Engineer: The target is the tail terminator: MTHLPSTEAAVTALRAIAAEYAREIEVTHDIGADQTSRRTSAGVGVTADPDGSLPHEAHVELGGRPNVRVRLYPDEDALITVDGVECPDIDRDDVPAFLRSLYDGHAWVKARRFPPGHFLMVPLPRDRVHKEYILVGLSPWLARRTR

The starting minibinder is: GPSPEERAEQLALMLYLFGIAESWIRDFPREFPDVPLPDKFYEFRAELAALIAAGDFEEFMRVYKAFIRAFSALVDELTGEDEADLEEYRRRNR

Folding the sequences together gives this model.
Amino acid sequence: MTHLPSTEAAVTALRAIAAEYAREIEVTHDIGADQTSRRTSAGVGVTADPDGSLPHEAHVELGGRPNVRVRLYPDEDALITVDGVECPDIDRDDVPAFLRSLYDGHAWVKARRFPPGHFLMVPLPRDRVHKEYILVGLSPWLARRTR
Amino acid sequence: GPSPEERAEQLALMLYLFGIAESWIRDFPREFPDVPLPDKFYEFRAELAALIAAGDFEEFMRVYKAFIRAFSALVDELTGEDEADLEEYRRRNR
Repeated sequence: MTHLPSTEAAVTALRAIAAEYAREIEVTHDIGADQTSRRTSAGVGVTADPDGSLPHEAHVELGGRPNVRVRLYPDEDALITVDGVECPDIDRDDVPAFLRSLYDGHAWVKARRFPPGHFLMVPLPRDRVHKEYILVGLSPWLARRTR
Repeated sequence: GPSPEERAEQLALMLYLFGIAESWIRDFPREFPDVPLPDKFYEFRAELAALIAAGDFEEFMRVYKAFIRAFSALVDELTGEDEADLEEYRRRNR
């Protein structure tokens, strides 16, 4: 597992994945309404990430099927949305593996008797599977992955 | 704010999702007759009902997702479903 020390490192990894899987990518860095005061924020207890960049939020969209959006928070947390299925609390270091599981076809949709519904199942390293309840209807991509 | 049409759609969705939450709570003792449902799930139900009455769609959705996660985690613990899911993955991807 490759450690991602910053939002900038994560964006670089996502650009590499987008190129590898031939996905359109759009990146928006959200520095916030206080961009002009970034130097003063650094002086008020904001610690730079290990690579020297300032902590910030970024939003990454990878097009195609499935559509994937990644919200990178200033800390080591991420939100990945797969065709509208929001998967919060993803470790930033797991984001590349999560995407590779989707694009390599290892993810599936499990129908469940109780509680009734469908769950997006995304394998992660070290014998983990992210399970996410699908709140809305199944996209065509999700439907094809249903058992 | 949302248009009257959007407001009606939000209310319909909140009522639909609330019905799902109620059905999960109602059916839990049938699925697990020896396990009392923790009080927090009844507290979730009361909070969701109050949020519908207030028309607070954004907070309703946040609390509803928290309910889904907590309820699903409890059932996963009781059934060992997490380990079964991992074994199924391993079988499929040998």

Analyst: Every structure and binding effect discussed here is computed, not measured.

Engineer: Would isoleucine in place of the binder's Ser72 be predicted to mature affinity?

Analyst: Yes, predicted affinity improves. Serine, on helix 3, touches only the target's Phe119, while isoleucine also reaches its Tyr133. A larger, nonpolar side chain probably suits these aromatic rings better. Ile72 carries forward.

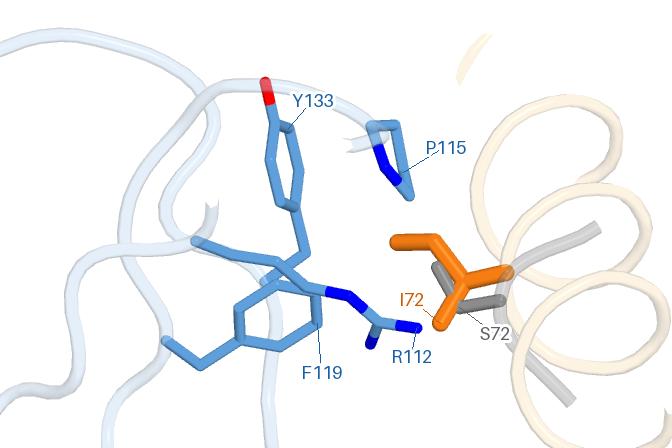
Isoleucine (orange) in place of Ser72 (gray), with target Arg112, Pro115, Phe119 and Tyr133 in blue. Dashes in these pictures mark polar contacts in a single prediction; a bond that most other predictions lack is treated as absent in the text.

Engineer: Do aspartate in place of Glu87 and phenylalanine in place of Asn93 compromise predicted binding?

Analyst: No, this mutant is predicted to match the best design so far. On helix 4, neither acid at 87 holds a target contact. Phe93 rests against the target's His106, which asparagine only grazes, but to no evident benefit. Neither mutation is kept.

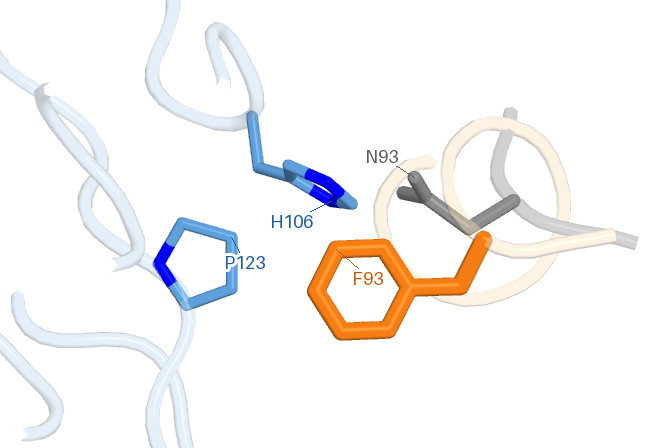
Phenylalanine in place of Asn93, with target His106 and Pro123.

Engineer: Are isoleucine in place of Phe32 and asparagine in place of Asp82 expected to strengthen binding?

Analyst: No, they are probably neutral. Binder loop residue 32 loses the target's Phe114, as does binder Asp27. At 82, a salt bridge to target Lys131 becomes a hydrogen bond. These losses seem tolerable, but neither mutation is kept.

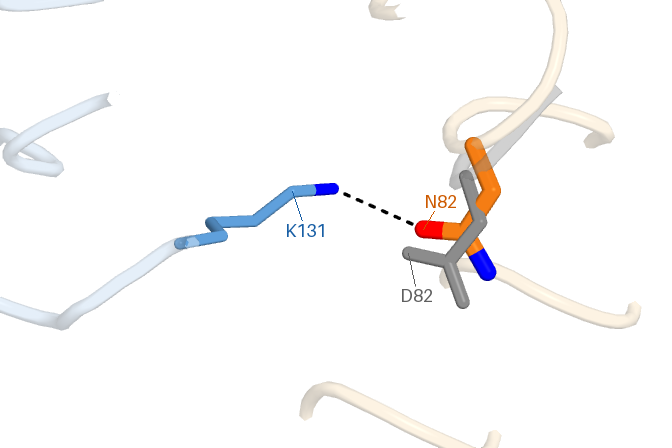
Asparagine in place of Asp82, with target Lys131.

Engineer: Would phenylalanine in place of Asn93, alone, mature predicted affinity?

Analyst: No, computed affinity stays flat. The ring lies against the target's His106 and Trp108, yet extra contact at the binder's tip appears to add little. Asn93 stays.

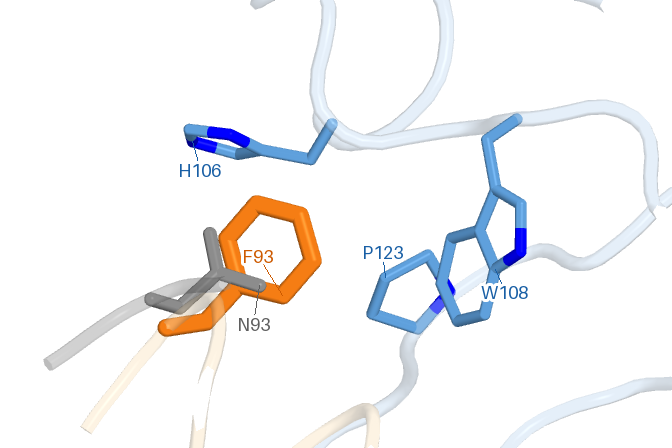
Phenylalanine in place of Asn93, with target His106, Trp108 and Pro123.

Engineer: Do aspartate in place of Ala70 and glutamine in place of Glu81 compromise modelled binding?

Analyst: No, they are a predicted improvement. Position 70, on helix 3, has no lasting target contact either way. On helix 4, Gln81 stays against the target's Arg112 but gives up the salt bridge to its Lys110, which pairs with binder Glu88 instead. Binder Arg69 also loses its bridge to target Glu132. Both mutations carry forward, though this mutant cannot separate their effects.

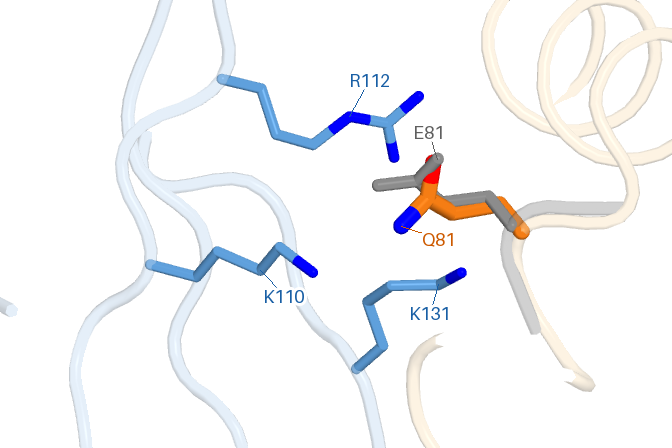
Glutamine in place of Glu81, with target Lys110, Arg112 and Lys131.

Engineer: Is glutamate in place of Gln81 expected to strengthen binding?

Analyst: No, it is predicted to weaken it. Glu81 reclaims the target's Lys110, and binder Glu88 loses that bridge. Since Asp70 remains, this isolates glutamine as helpful, perhaps because a neutral residue leaves the lysine to a better placed partner. Gln81 stays.

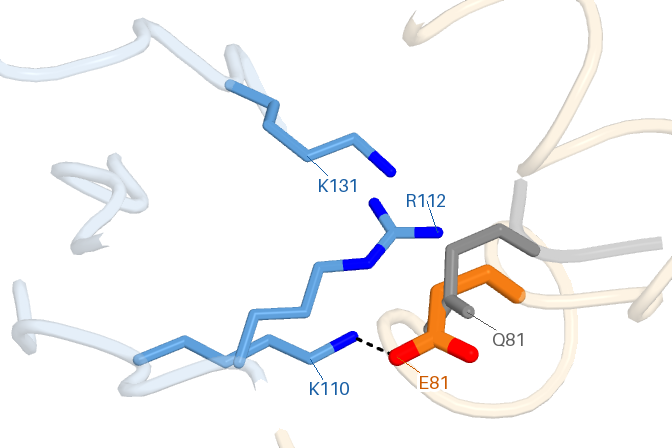
Glutamate in place of Gln81, with target Lys110, Arg112 and Lys131.

Engineer: Would leucine in place of Phe28 and histidine in place of Asp76 mature predicted affinity?

Analyst: No, computed affinity erodes sharply. Leu28, on helix 1, still meets the target's Phe114. Asp76, on helix 3, forms salt bridges with target Arg112 and Lys131, whereas histidine only touches and hydrogen-bonds to the lysine. Binder Asp85 picks up the arginine. Losing an acid between two positive charges is a plausible cause, but the lost ring at 28 may contribute. Both mutations are dropped.

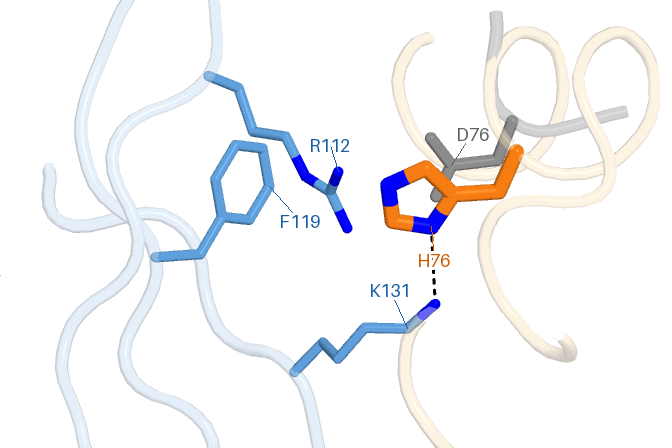
Histidine in place of Asp76, with target Arg112, Phe119 and Lys131.

Engineer: Does arginine in place of Tyr16 compromise predicted binding?

Analyst: No, it is modelled as level with the best design so far. Neither side chain at this helix 1 position steadily engages the target, which probably explains it. Tyr16 stays.

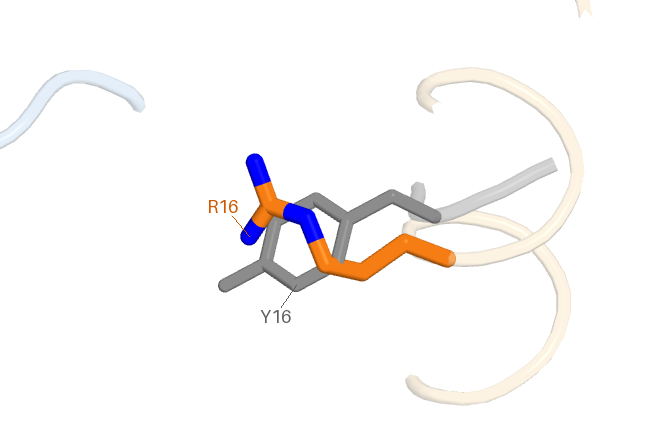
Arginine in place of Tyr16, with no target residue near enough to show.

Engineer: Are threonine in place of Ile68 and phenylalanine in place of Asn93 expected to strengthen binding?

Analyst: No, the prediction is neutral. Threonine, branched like isoleucine, preserves helix 3's contact with the target's Tyr133, and Phe93 again meets target His106 without apparent gain. Neither is kept.

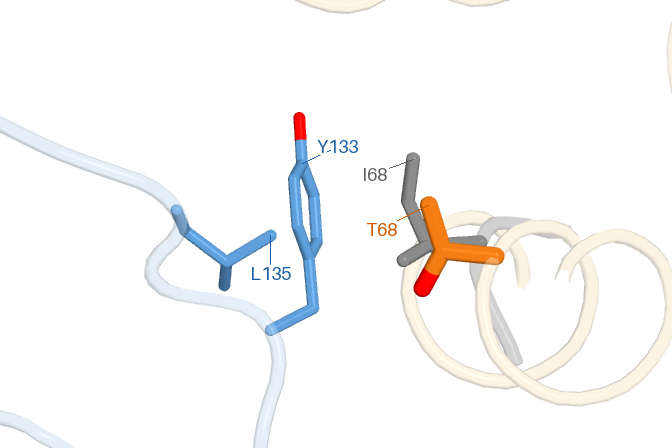
Threonine in place of Ile68, with target Tyr133 and Leu135.

Engineer: Would leucine in place of Glu88 and aspartate in place of Arg92 mature modelled affinity?

Analyst: No, they erode predicted affinity. Asp92 turns a like-charge encounter with the target's Arg147 into a salt bridge, but Leu88 loses both the bridge to target Lys110 and the contact with target Trp108. Binder Gln81 also shifts from the target's Arg112 to its Lys110. The losses at 88 may outweigh the new bridge, though neither mutation is tested alone. Both are dropped.

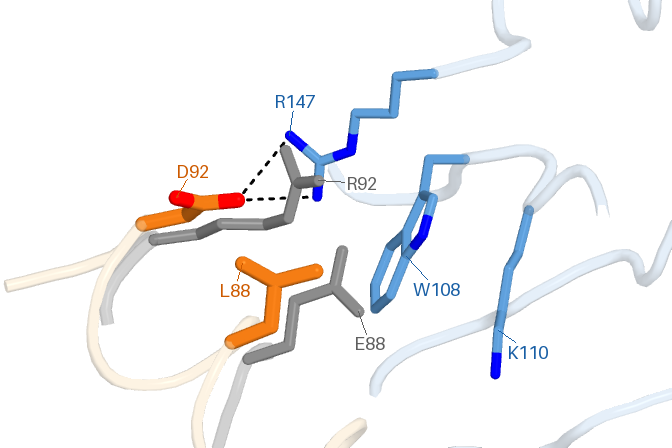
Leucine in place of Glu88 and aspartate in place of Arg92, with target Trp108, Lys110 and Arg147.

Engineer: Do glutamate in place of Gln81 and asparagine in place of Asp82 compromise predicted binding?

Analyst: Yes, modelled binding suffers. Glu81 again takes the target's Lys110 from binder Glu88, and Asn82 trades a salt bridge with target Lys131 for a hydrogen bond. Glu81 is unfavorable alone, so it could account for this. Neither is kept.

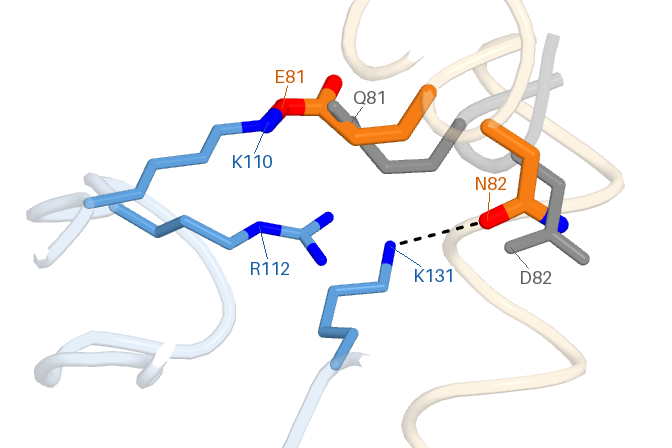
Glutamate in place of Gln81 and asparagine in place of Asp82, with target Lys110, Arg112 and Lys131.

Engineer: Is valine in place of Arg62 expected to strengthen binding?

Analyst: No, it is probably neutral. This helix 3 position has no stable contact with the target before or after. Arg62 stays.

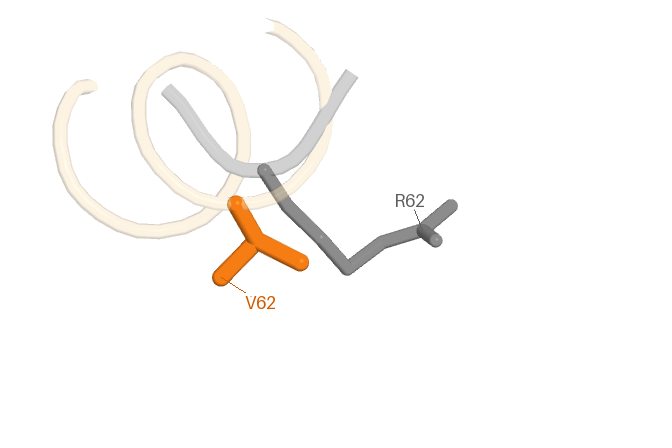
Valine in place of Arg62, with no target residue near enough to show.

Engineer: Would proline in place of Phe71 and valine in place of Leu86 mature predicted affinity?

Analyst: No, computed affinity falls steeply. Position 71 loses the target's Phe114 and Pro115, and Val86 keeps target Asp127 but loses its neighbor Arg128. Other contacts shift too, with binder Gln81 leaving target Arg112. Proline removes an aromatic ring and may distort helix 3, making it the likelier cause, though it is not isolated. Both are dropped.

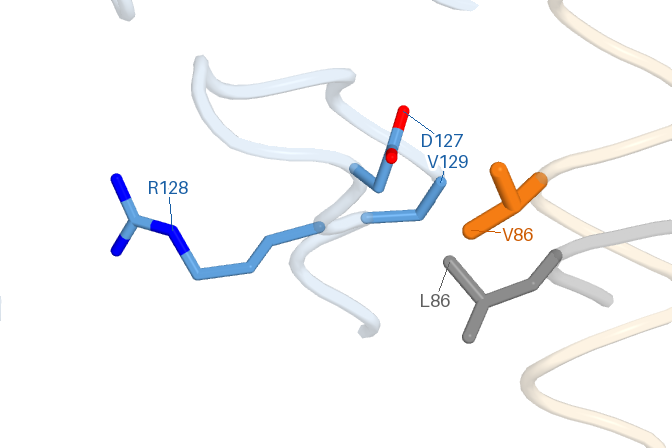
Valine in place of Leu86, with target Asp127, Arg128 and Val129.

Engineer: Does valine in place of Trp24 compromise modelled binding?

Analyst: Yes, predicted binding weakens. From helix 1, tryptophan spans the target's Pro115, Pro116 and Tyr133, while valine reaches only its Phe114. Binder Phe71 also loses target Pro115, suggesting that the broad ring supports neighboring packing. Trp24 stays.

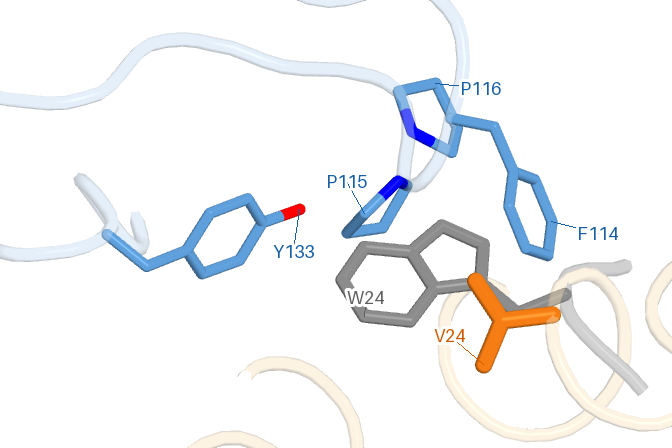
Valine in place of Trp24, with target Phe114, Pro115, Pro116 and Tyr133.

Engineer: Are glutamate in place of Gln81 and aspartate in place of Glu87 expected to strengthen binding?

Analyst: No, they are predicted to weaken it. Position 87 still has no steady partner, and Glu81 once more displaces binder Glu88 from the target's Lys110, the probable cause. A hydrogen bond from binder Asn93 to target His106 does not appear to compensate. Neither is kept.

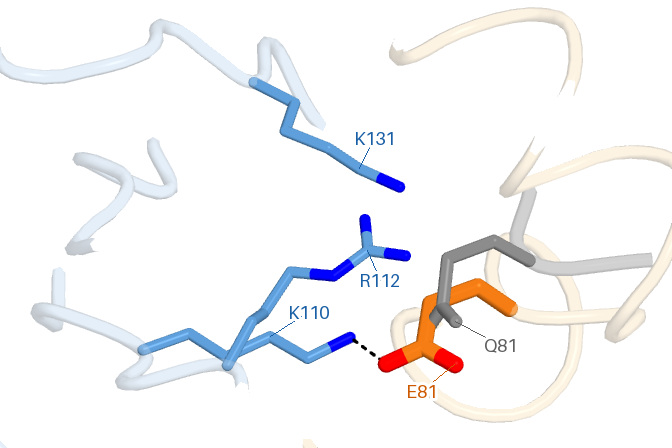
Glutamate in place of Gln81, with target Lys110, Arg112 and Lys131.

Engineer: Would tryptophan in place of Phe71 mature predicted affinity?

Analyst: No, computed affinity stays flat. The larger ring still covers the target's Phe114 and Pro115. Binder Ile72 trades target Tyr133 for Pro115, and binder Phe28 loses target Phe114, so the bulk seems merely to rearrange the packing. Phe71 stays.

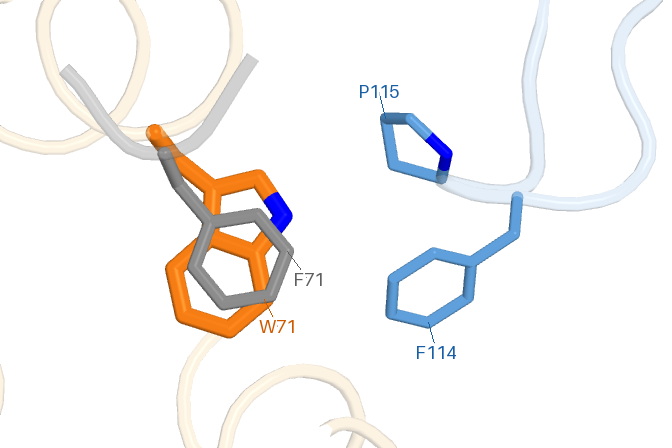
Tryptophan in place of Phe71, with target Phe114 and Pro115.

Engineer: Does aspartate in place of Glu31 compromise modelled binding?

Analyst: No, it is predicted to match the best design so far. The shorter acid on helix 1 keeps the target's Phe114 but loses the salt bridge to its Arg113, which therefore seems dispensable. Glu31 stays.

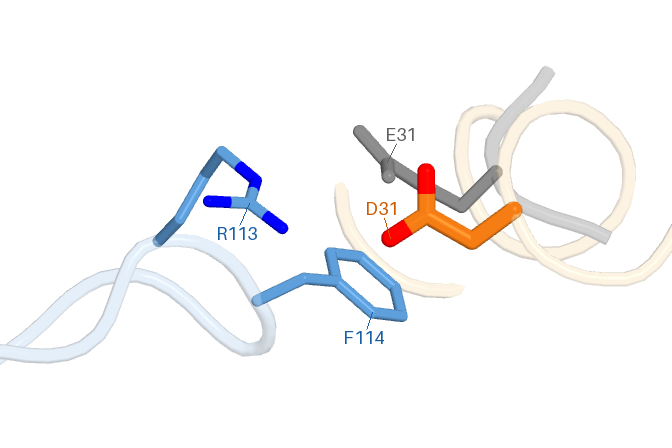
Aspartate in place of Glu31, with target Arg113 and Phe114.

Engineer: Which design comes out best overall?

Analyst: The one carrying Asp70, Ile72 and Gln81, which has a confidently modelled interface and is predicted to bind better than the start: GPSPEERAEQLALMLYLFGIAESWIRDFPREFPDVPLPDKFYEFRAELAALIAAGDFEEFMRVYKAFIRDFIALVDELTGQDEADLEEYRRRNR

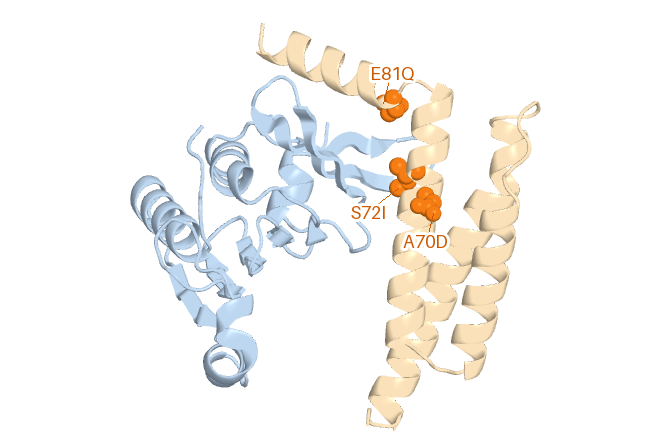
The final complex, with the target pale blue, the binder pale orange and the changed side chains as orange spheres.

Engineer: What does this target want from a binder?

Analyst: The predictions favor nonpolar cover for the target's Phe114, Pro115, Pro116, Phe119 and Tyr133: tryptophan at binder position 24, an aromatic ring at 71 and isoleucine at 72. They also favor carefully placed acids, with binder Asp76 facing target Arg112 and Lys131, binder Glu88 facing target Lys110, and neutral glutamine at 81.

They disfavor glutamate at 81 and valine at 24. The cases against proline at 71 and against losing Phe28, Asp76, Leu86 or Glu88 rest on paired mutations. Extra packing at 93 and the mutations at 16, 62 and 87, which lack steady target contacts, bring no predicted gain.